# A nanobody against a Chloroflexota nucleotidyl transferase domain

A leucine at the start of a helix, directly after a loop glycine, was the landmark of this site. The target was a polymerase nucleotidyl transferase domain-containing protein from Chloroflexota, and the binder was a 120-residue nanobody. Nothing was assayed: all structures and effects on binding were a model's predictions.

Target sequence: MATSNPSRVKIKIPKKELIALCRRYQVQKLALFGSVLGNNFSADSDVDVLVSFLPNARIGLLTFSRLQRELAELFHRPVDLVPMDGLKPLIRDSVLADIEEIYAA

Starting nanobody: QVQLVETGGGLVQAGGSLRLSCAASGNISSIDAMGWFRQAPGKQRELVAAIVNDGRTEYADSVKGRFTISRDNTKGSVYLQMNSLKPEDTAVYYCAAYQRMGRVYYVSYWGRGTQVTVSS

Folding the sequences together gives this model.
């Protein structure tokens, strides 16, 4: 009997709500990275999330923190939201090589 | 490295006022904005107010008209004047320092926090 490969994403993604949230914030791409994709994710772990915004999106100081808060509410745990341009060059390629895209505009 | 130290928290009656101060030290020329976050018991940390180096300010809706953020560029300090305080303003208040990456401001440094308690 064949078995399916389990999803490596360790949290439930409420798809309709995520899509509505990303549209409201003019998100281009949202992806998971880090421990939420691995075997060491625990009940205490934060969810690491990468974000990029549409080219003409207006991004204020409250926009980023509000999106982080709303994602945390949606996932029922703390979210560490990271802009894709904010990845340090030393780790950028390794992080981007191992992501799970959960939204794309 | 940047260190942030908050002062001015305390116990105050509803309707009263407090002024929070945050002193930044270290490589403060690398900071592009500063702000205040708060965390009430059982809730997530939320942005209260922020000020960009060019003077532009942003406020949470729940505090508009009651709180004012300001800064002293000569001292690297940021202030939060909190008027008409309500019990729901009770929280630990954190100073935050932002760095800019492209179009996005990203919090790079946090203070240790100062308790504000508003009693009825």
């Amino acid at each position: 009997m064949a078995t399916s490969n389990p999803s490596r994403v360790k949290i439930k993604i409420p798809k309709k709500e995520l899509i509505a949230l990303c549209r409201r914030y003019q998100v281009q791409k949202l992806a998971l990275f880090g421990s939420v994709l691995g075997n060491n994710f625990s009940a205490d772990s934060d969810v690491d999330v990468l974000v990029s915004f549409l080219p003409n999106a207006r991004i204020g100081l409250l926009t980023f923190s509000r999106l982080q808060r709303e994602l945390a509410e949606l996932f029922h745990r703390p979210v560490d939201l990271v802009p894709m341009d904010g990845l340090k060059p030393l780790i950028r390629d390794s992080v981007l090589a191992d992501i799970e895209e959960i939204y794309a505009a | 490295q940047v260190q942030l130290v908050e002062t001015g928290g305390g116990l105050v009656q509803a309707g009263g006022s407090l002024r929070l101060s945050c002193a930044a030290s270290g490589n403060i020329s690398s900071i592009d904005a500063m702000g205040w976050f708060r965390q009430a018991p059982g809730k997530q940390r939320e942005l209260v107010a922020a000020i960009v180096n060019d003077g532009r300010t942003e406020y949470a809706d729940s505090v508009k008209g009651r709180f004012t953020i300001s800064r002293d560029n000569t001292k690297g300090s940021v202030y939060l004047q909190m008027n008409s305080l309500k019990p729901e303003d009770t929280a630990v208040y954190y100073c935050a320092a932002y760095q800019r990456m492209g179009r996005v401001y990203y919090v790079s440094y946090w203070g240790r926090g100062t308790q504000v308690t508003v009693s009825s």

That leucine was target L61. Numbering ran sequentially along each chain, without an antibody scheme. Each mutant was made from the parent sequence, meaning the best nanobody so far, and compared with it.

## Mutant 1: E58L

E58L replaced a CDR2 glutamate with a nonpolar leucine. The starting nanobody had no reliable placement on the target, so E58 had no assignable contacts. Predicted binding deteriorated relative to the parent sequence, which was kept. The mutant could not be placed reliably either, leaving no structural explanation.

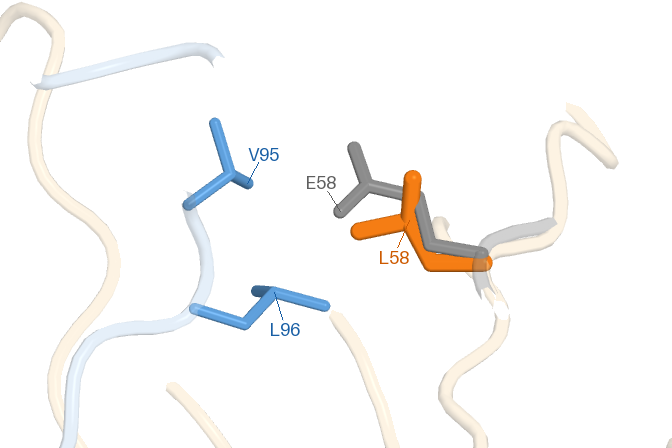
E58L near target V95 and L96, with the old binder laid onto the new pose (old side chain gray, new one orange, target residues blue). Throughout, dashed lines are the polar contacts of just the one model drawn; a bond that most other predictions lack is treated as absent in the text.

## Mutant 2: Y98L, R103K and Y106V

In CDR3, Y98L and Y106V exchanged aromatic rings for smaller aliphatic groups, while R103K kept a positive charge. None of the old residues had known partners. Modelled binding was about equivalent to that of the parent sequence, and the substitutions were not adopted. The binding geometry remained uncertain, so the tie said little about these positions.

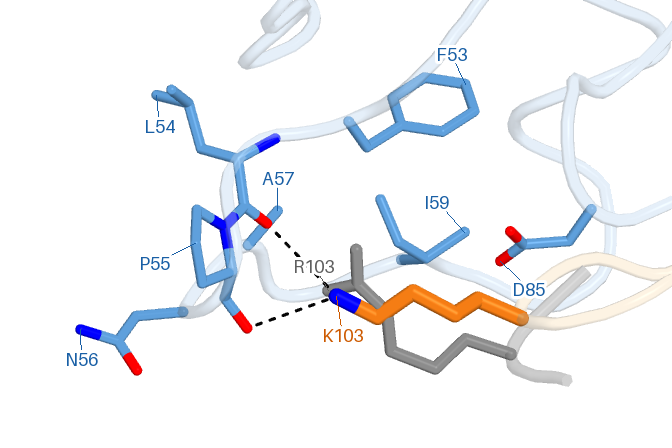
R103K with target F53, P55, I59 and D85.

## Mutant 3: M101L, V104L and Y106R

M101L introduced a branched side chain, V104L added a carbon, and Y106R replaced a ring with a cation, all at CDR3 positions without established contacts. Together they were predicted to help binding greatly, and this mutant became the parent sequence.

A defined complex now appeared. Binder L101 rested on target G86, binder L104 lay against target F53, I59 and P83, and binder R106 formed a salt bridge with target D80. A leucine plausibly suited that hydrophobic cluster, although this mutant alone could not apportion the credit.

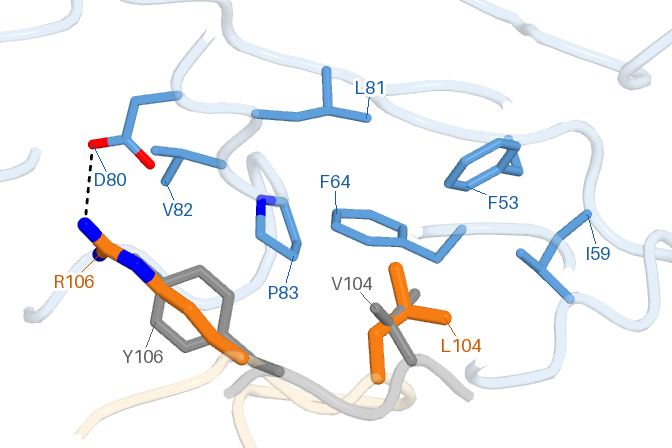
V104L and Y106R with target F53, I59, D80 and P83.

## Mutant 4: R106E

R106E reversed the charge of the residue paired with target D80. The predicted outcome was essentially no change in affinity, and the parent sequence kept R106.

Binder E106 only grazed target P83 and G86, while binder R103 gained packing against target P55. The salt bridge apparently contributed little, or the new packing offset its loss. Ion pairs near solvent often yield little because both charges must shed water to meet.

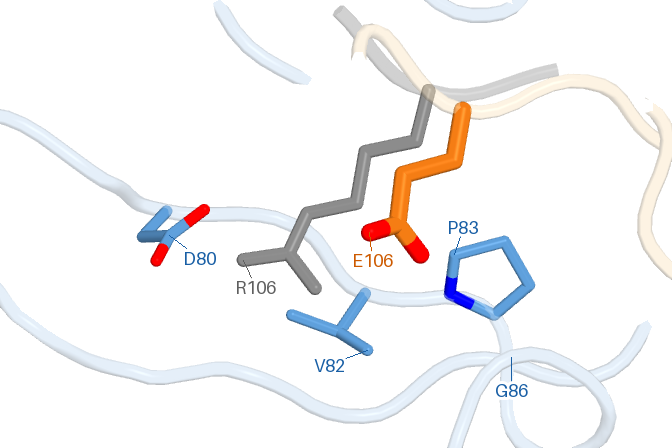
R106E with target D80, V82, P83 and G86.

## Mutant 5: A33L, Y98R and L104T

A33L enlarged a CDR1 residue that brushed target L61, and Y98R put a charge in place of a ring lying against that leucine. L104T shortened the side chain touching target F53, I59 and P83 and gave it a hydroxyl. The mutant's predicted affinity decreased sharply, and it was discarded.

No dependable complex remained. Polar groups facing hydrophobic surfaces were a likely cause, but crowding at binder position 33 could also have contributed.

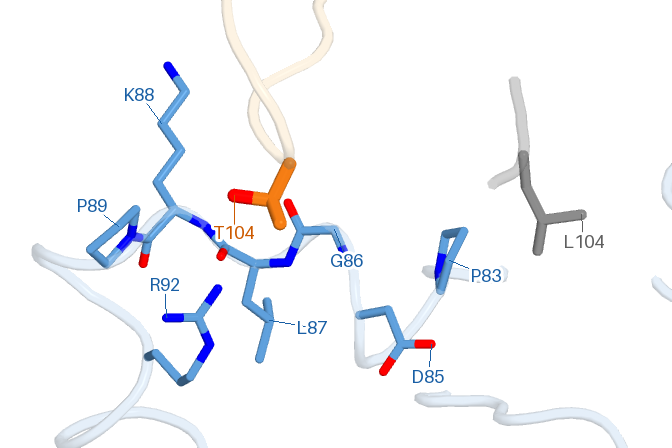
L104T, with the mutant laid onto the earlier design's pose, near target P83, D85, G86 and L87.

## Mutant 6: E58D, Y105R and R106S

Binder E58 lay against target G60, L61 and L62 and hydrogen-bonded to the backbone of L61 and L62. E58D shortened it, Y105R replaced a ring touching target L61, and R106S removed the partner of target D80. Computed binding deteriorated severely, so the parent sequence stood.

The model no longer settled on an orientation. Aspartate may have fallen short of the backbone, and arginine may have covered the leucine poorly. R106S seemed a weaker suspect, since that position had tolerated charge reversal.

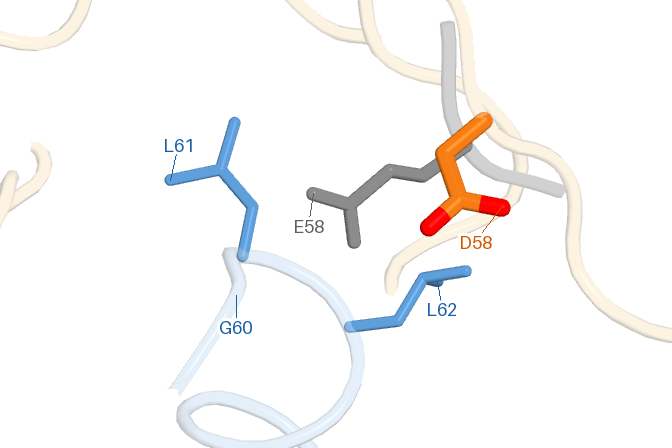
E58D with target G60, L61 and L62.

## Mutant 7: L104V

L104V restored the starting valine where leucine had met target F53, I59 and P83. Predicted binding was far weaker than that of the parent sequence, and leucine stayed.

Valine touched the same residues and also target F64. Binder F37 gained contact with target S65, and binder R106 with target F64, while binder Q44 lost its hydrogen bond to the backbone of target R69. These contacts did not readily explain so large a loss. The shorter, β-branched valine perhaps filled the cluster less well and shifted the nanobody. This single reversal did support V104L as an important part of the gain in mutant 3.

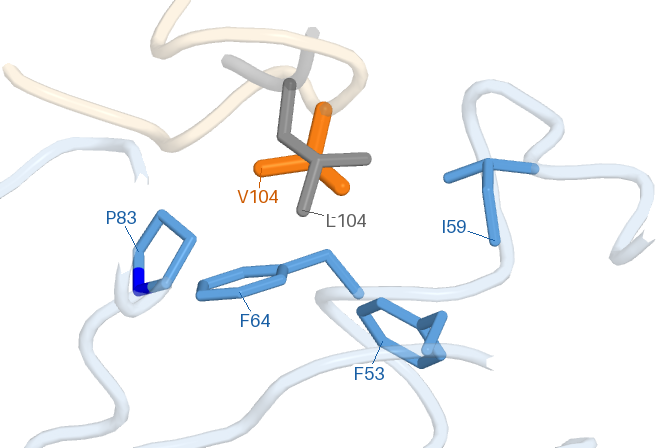
L104V with target F53, I59, F64 and P83.

## Mutant 8: R103I

R103I placed a hydrocarbon where arginine had hydrogen-bonded to the backbone of target P55. For this binder, the substitution was predicted to hinder binding badly, and it was dropped.

The nanobody's position became uncertain. An isoleucine side chain cannot donate a hydrogen bond to a carbonyl, so its introduction probably released a tether between CDR3 and the target loop.

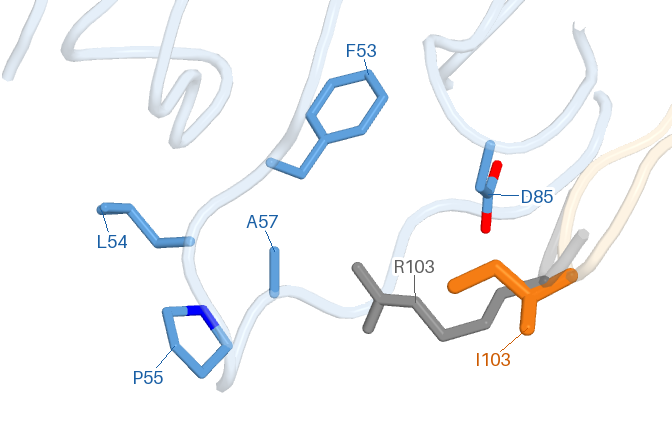
R103I with target F53, L54, P55, A57 and D85.

## Mutant 9: E58L

E58L was now made in a background where the glutamate touched target G60, L61 and L62 and bonded to the leucines' backbone. The predicted outcome was a large loss of affinity, and E58 was retained.

The mutant had no trustworthy binding mode. Backbone NH groups in the first turn of a helix lack partners within it, and the glutamate probably capped those of target L61 and L62. Leucine offered nonpolar surface but no side-chain acceptor.

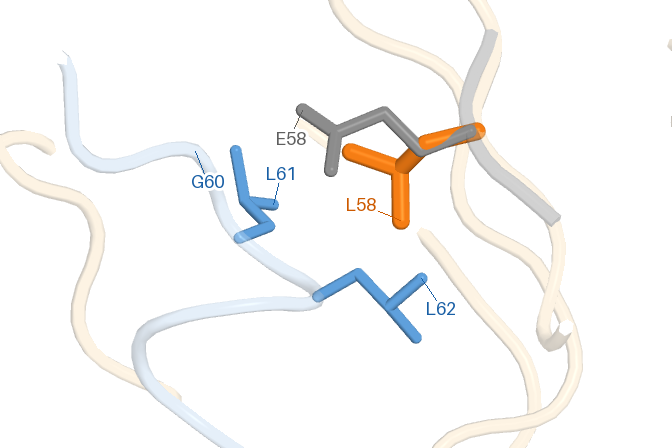
E58L, with the mutant laid onto the earlier design's pose, beside target G60, L61 and L62.

## Mutant 10: E58I

E58I put a β-branched hydrocarbon in place of the same glutamate at the start of the target helix. The mutant's expected affinity decreased steeply, leaving the parent sequence unchanged.

Again no reliable complex emerged. Similar results from differently shaped nonpolar side chains suggested that the missing carboxylate was the problem.

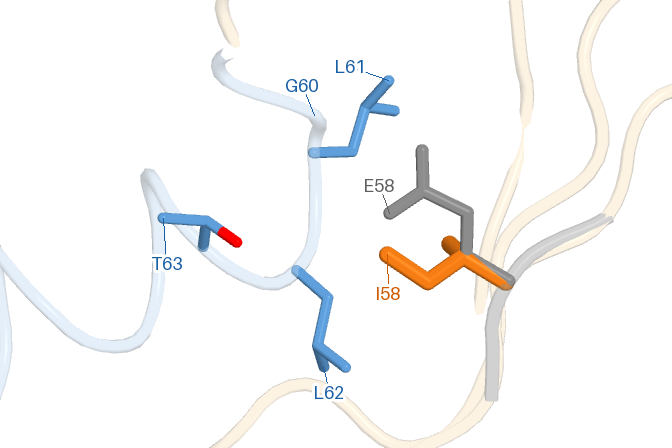
E58I, with the mutant laid onto the earlier design's pose, beside target G60, L61, L62 and T63.

## Mutant 11: Y98L, R103N and Y105Q

Y98L and Y105Q removed rings that lay against target L61, and R103N shortened the residue bonded to the backbone of target P55. Modelled binding deteriorated greatly, and none of the substitutions was kept.

The interface could no longer be defined. Thinner cover over the leucine and the short reach of asparagine were both plausible causes, and could not be separated.

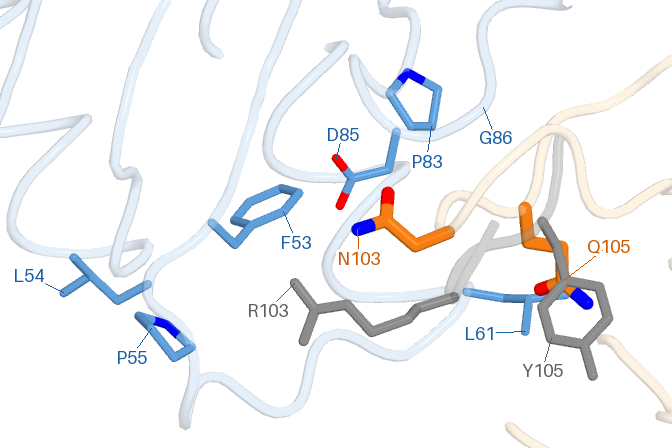
R103N and Y105Q, with the mutant laid onto the earlier design's pose, near target P55, L61 and P83.

## Mutant 12: E58L, L104F and Y105F

E58L removed the carboxylate at the target helix, L104F enlarged the residue facing target F53, I59 and P83, and Y105F took the hydroxyl from a ring on target L61. Computed binding was much weaker than that of the parent sequence, which remained in place.

No firm placement was found. E58L alone had been enough for such a loss, so neither phenylalanine could be judged.

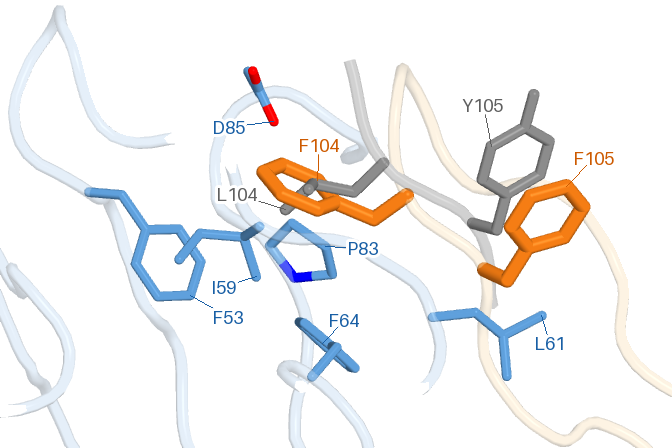
L104F and Y105F with target F53, I59, L61, F64 and P83.

## Mutant 13: L101M

L101M restored the starting methionine where leucine had rested on target G86. The substitution was predicted to help binding, and it entered the parent sequence.

Binder M101 reached target P83 and L87 as well as G86, and binder R106 gained contact with target V82. The longer, unbranched chain probably followed this surface more closely. By implication, mutant 3 may have advanced in spite of M101L.

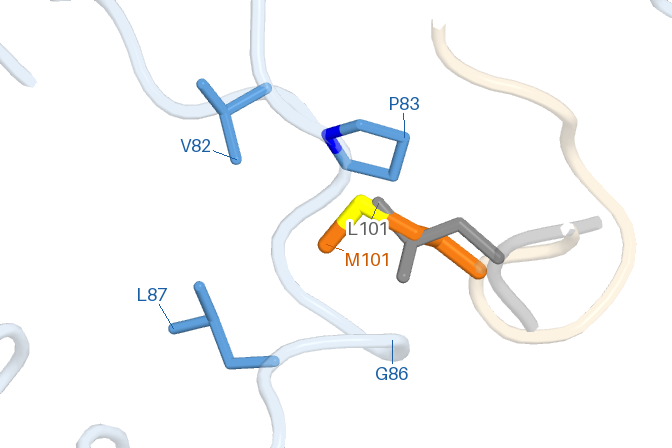
L101M with target V82, P83, G86 and L87.

## Mutant 14: Q99K, R103T and R106S

Q99K changed a CDR3 residue with no persistent target contact. R103T shortened an arginine that now bonded to the backbone of target F53, L54, P55 and A57. R106S truncated one that paired with target D80 and lay on V82 and P83. The predicted outcome was a loss of affinity, and the mutant was set aside.

Binder T103 hydrogen-bonded to target D85 instead, and binder L104 gained target F64, while K99 and S106 of the binder made no lasting contact. The new interactions apparently did not repay those lost at the target loop and strand.

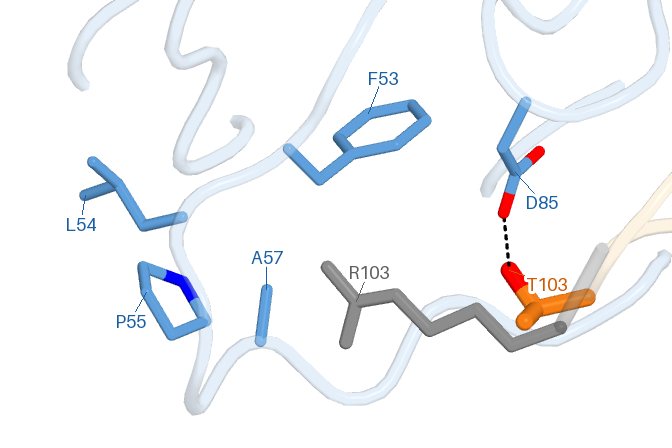
R103T with target F53, L54, P55, A57 and D85.

## Mutant 15: Y98F, R106Y and V107P

Y98F removed the hydroxyl from a ring on target L61. R106Y restored tyrosine opposite target D80, V82 and P83, and V107P altered a CDR3 residue without a stable target partner. The mutant's predicted affinity increased, and it became the parent sequence.

Binder F98 stayed on target L61. Binder Y106 hydrogen-bonded to target D80 and lay across D80, V82 and P83. Binder R103 also gained packing with target P55, and binder L104 with target F64. Tyrosine may have suited the strand by combining a broad face with a polar tip. The proline made no persistent contact but may have stiffened CDR3. No substitution was tested separately.

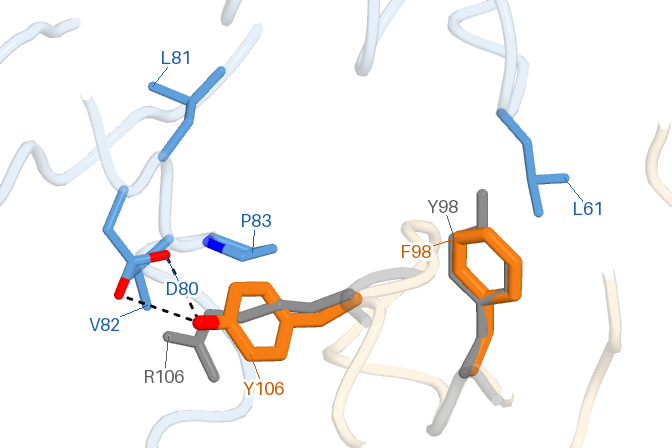
R106Y and Y98F with target L61, D80, V82 and P83.

## Mutant 16: V52T, M101L and Y106K

V52T added polarity to a CDR2 residue that skimmed target L61. M101L replaced the methionine on target P83, G86 and L87, and Y106K replaced the ring on target D80, V82 and P83. Predicted binding deteriorated sharply, and the parent sequence was kept.

Binder T52 remained marginal, and binder L101 no longer reached target L87. Binder K106 formed a salt bridge with target D80, bonded to the backbone of target L81 and touched target F64. Binder R103 gained a salt bridge and a backbone hydrogen bond with target D85 but released the backbone of target F53. In the framework, Q44 traded its bond to target R69 for one to target E73, and E46 lost contact with target R69.

The added salt bridges seemingly did not compensate for lost packing and altered framework contacts. Mutant 13 implicated M101L, though its share here was unknown.

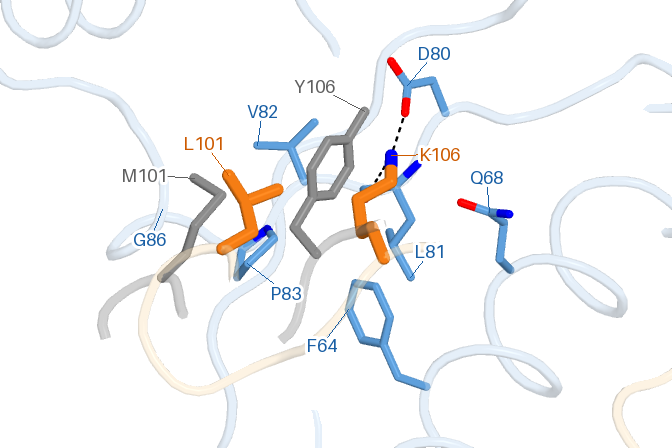
Y106K and M101L with target F64, D80, L81, P83 and G86.

## The resulting design

Mutant 15 was the best design overall, with predicted binding far better than at the start and a confidently modelled interface. Its net substitutions were only Y98F, V104L and V107P, because M101 and Y106 had been restored.

Final nanobody: QVQLVETGGGLVQAGGSLRLSCAASGNISSIDAMGWFRQAPGKQRELVAAIVNDGRTEYADSVKGRFTISRDNTKGSVYLQMNSLKPEDTAVYYCAAFQRMGRLYYPSYWGRGTQVTVSS

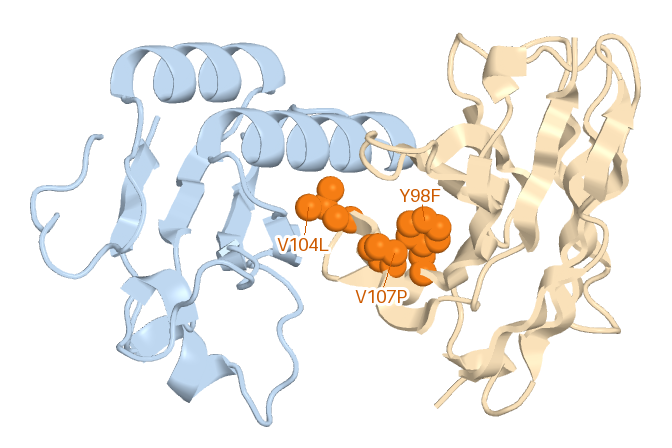
The whole final complex, with the target pale blue, the binder pale orange and the side chains that differ from the start as orange spheres.

## What the predictions favored

At the target helix, the predictions favored nonpolar cover for L61, supplied by binder L47, A50, F98 and Y105, together with a glutamate at binder position 58 to bond to the backbone of target L61 and L62. Framework Q44 and E46 extended the interface to target R69.

In CDR3, they favored leucine at 104 for the cluster of target F53, I59, F64 and P83, and arginine at 103 for the backbone around target P55. Flexible methionine at 101 suited target P83, G86 and L87. Tyrosine at 106, lying on the strand at target D80, was favored along with binder F98 and P107, but only as a group.

The clearest things to avoid were aliphatic replacements for binder E58 or R103, valine at 104 and leucine at 101. Polar replacements for the rings on target L61 were also disfavored, although tested only in combination. Salt bridges to target D80 or D85 were no guide to predicted affinity, which appeared to depend more on well-fitted nonpolar side chains and hydrogen bonds to the target's backbone.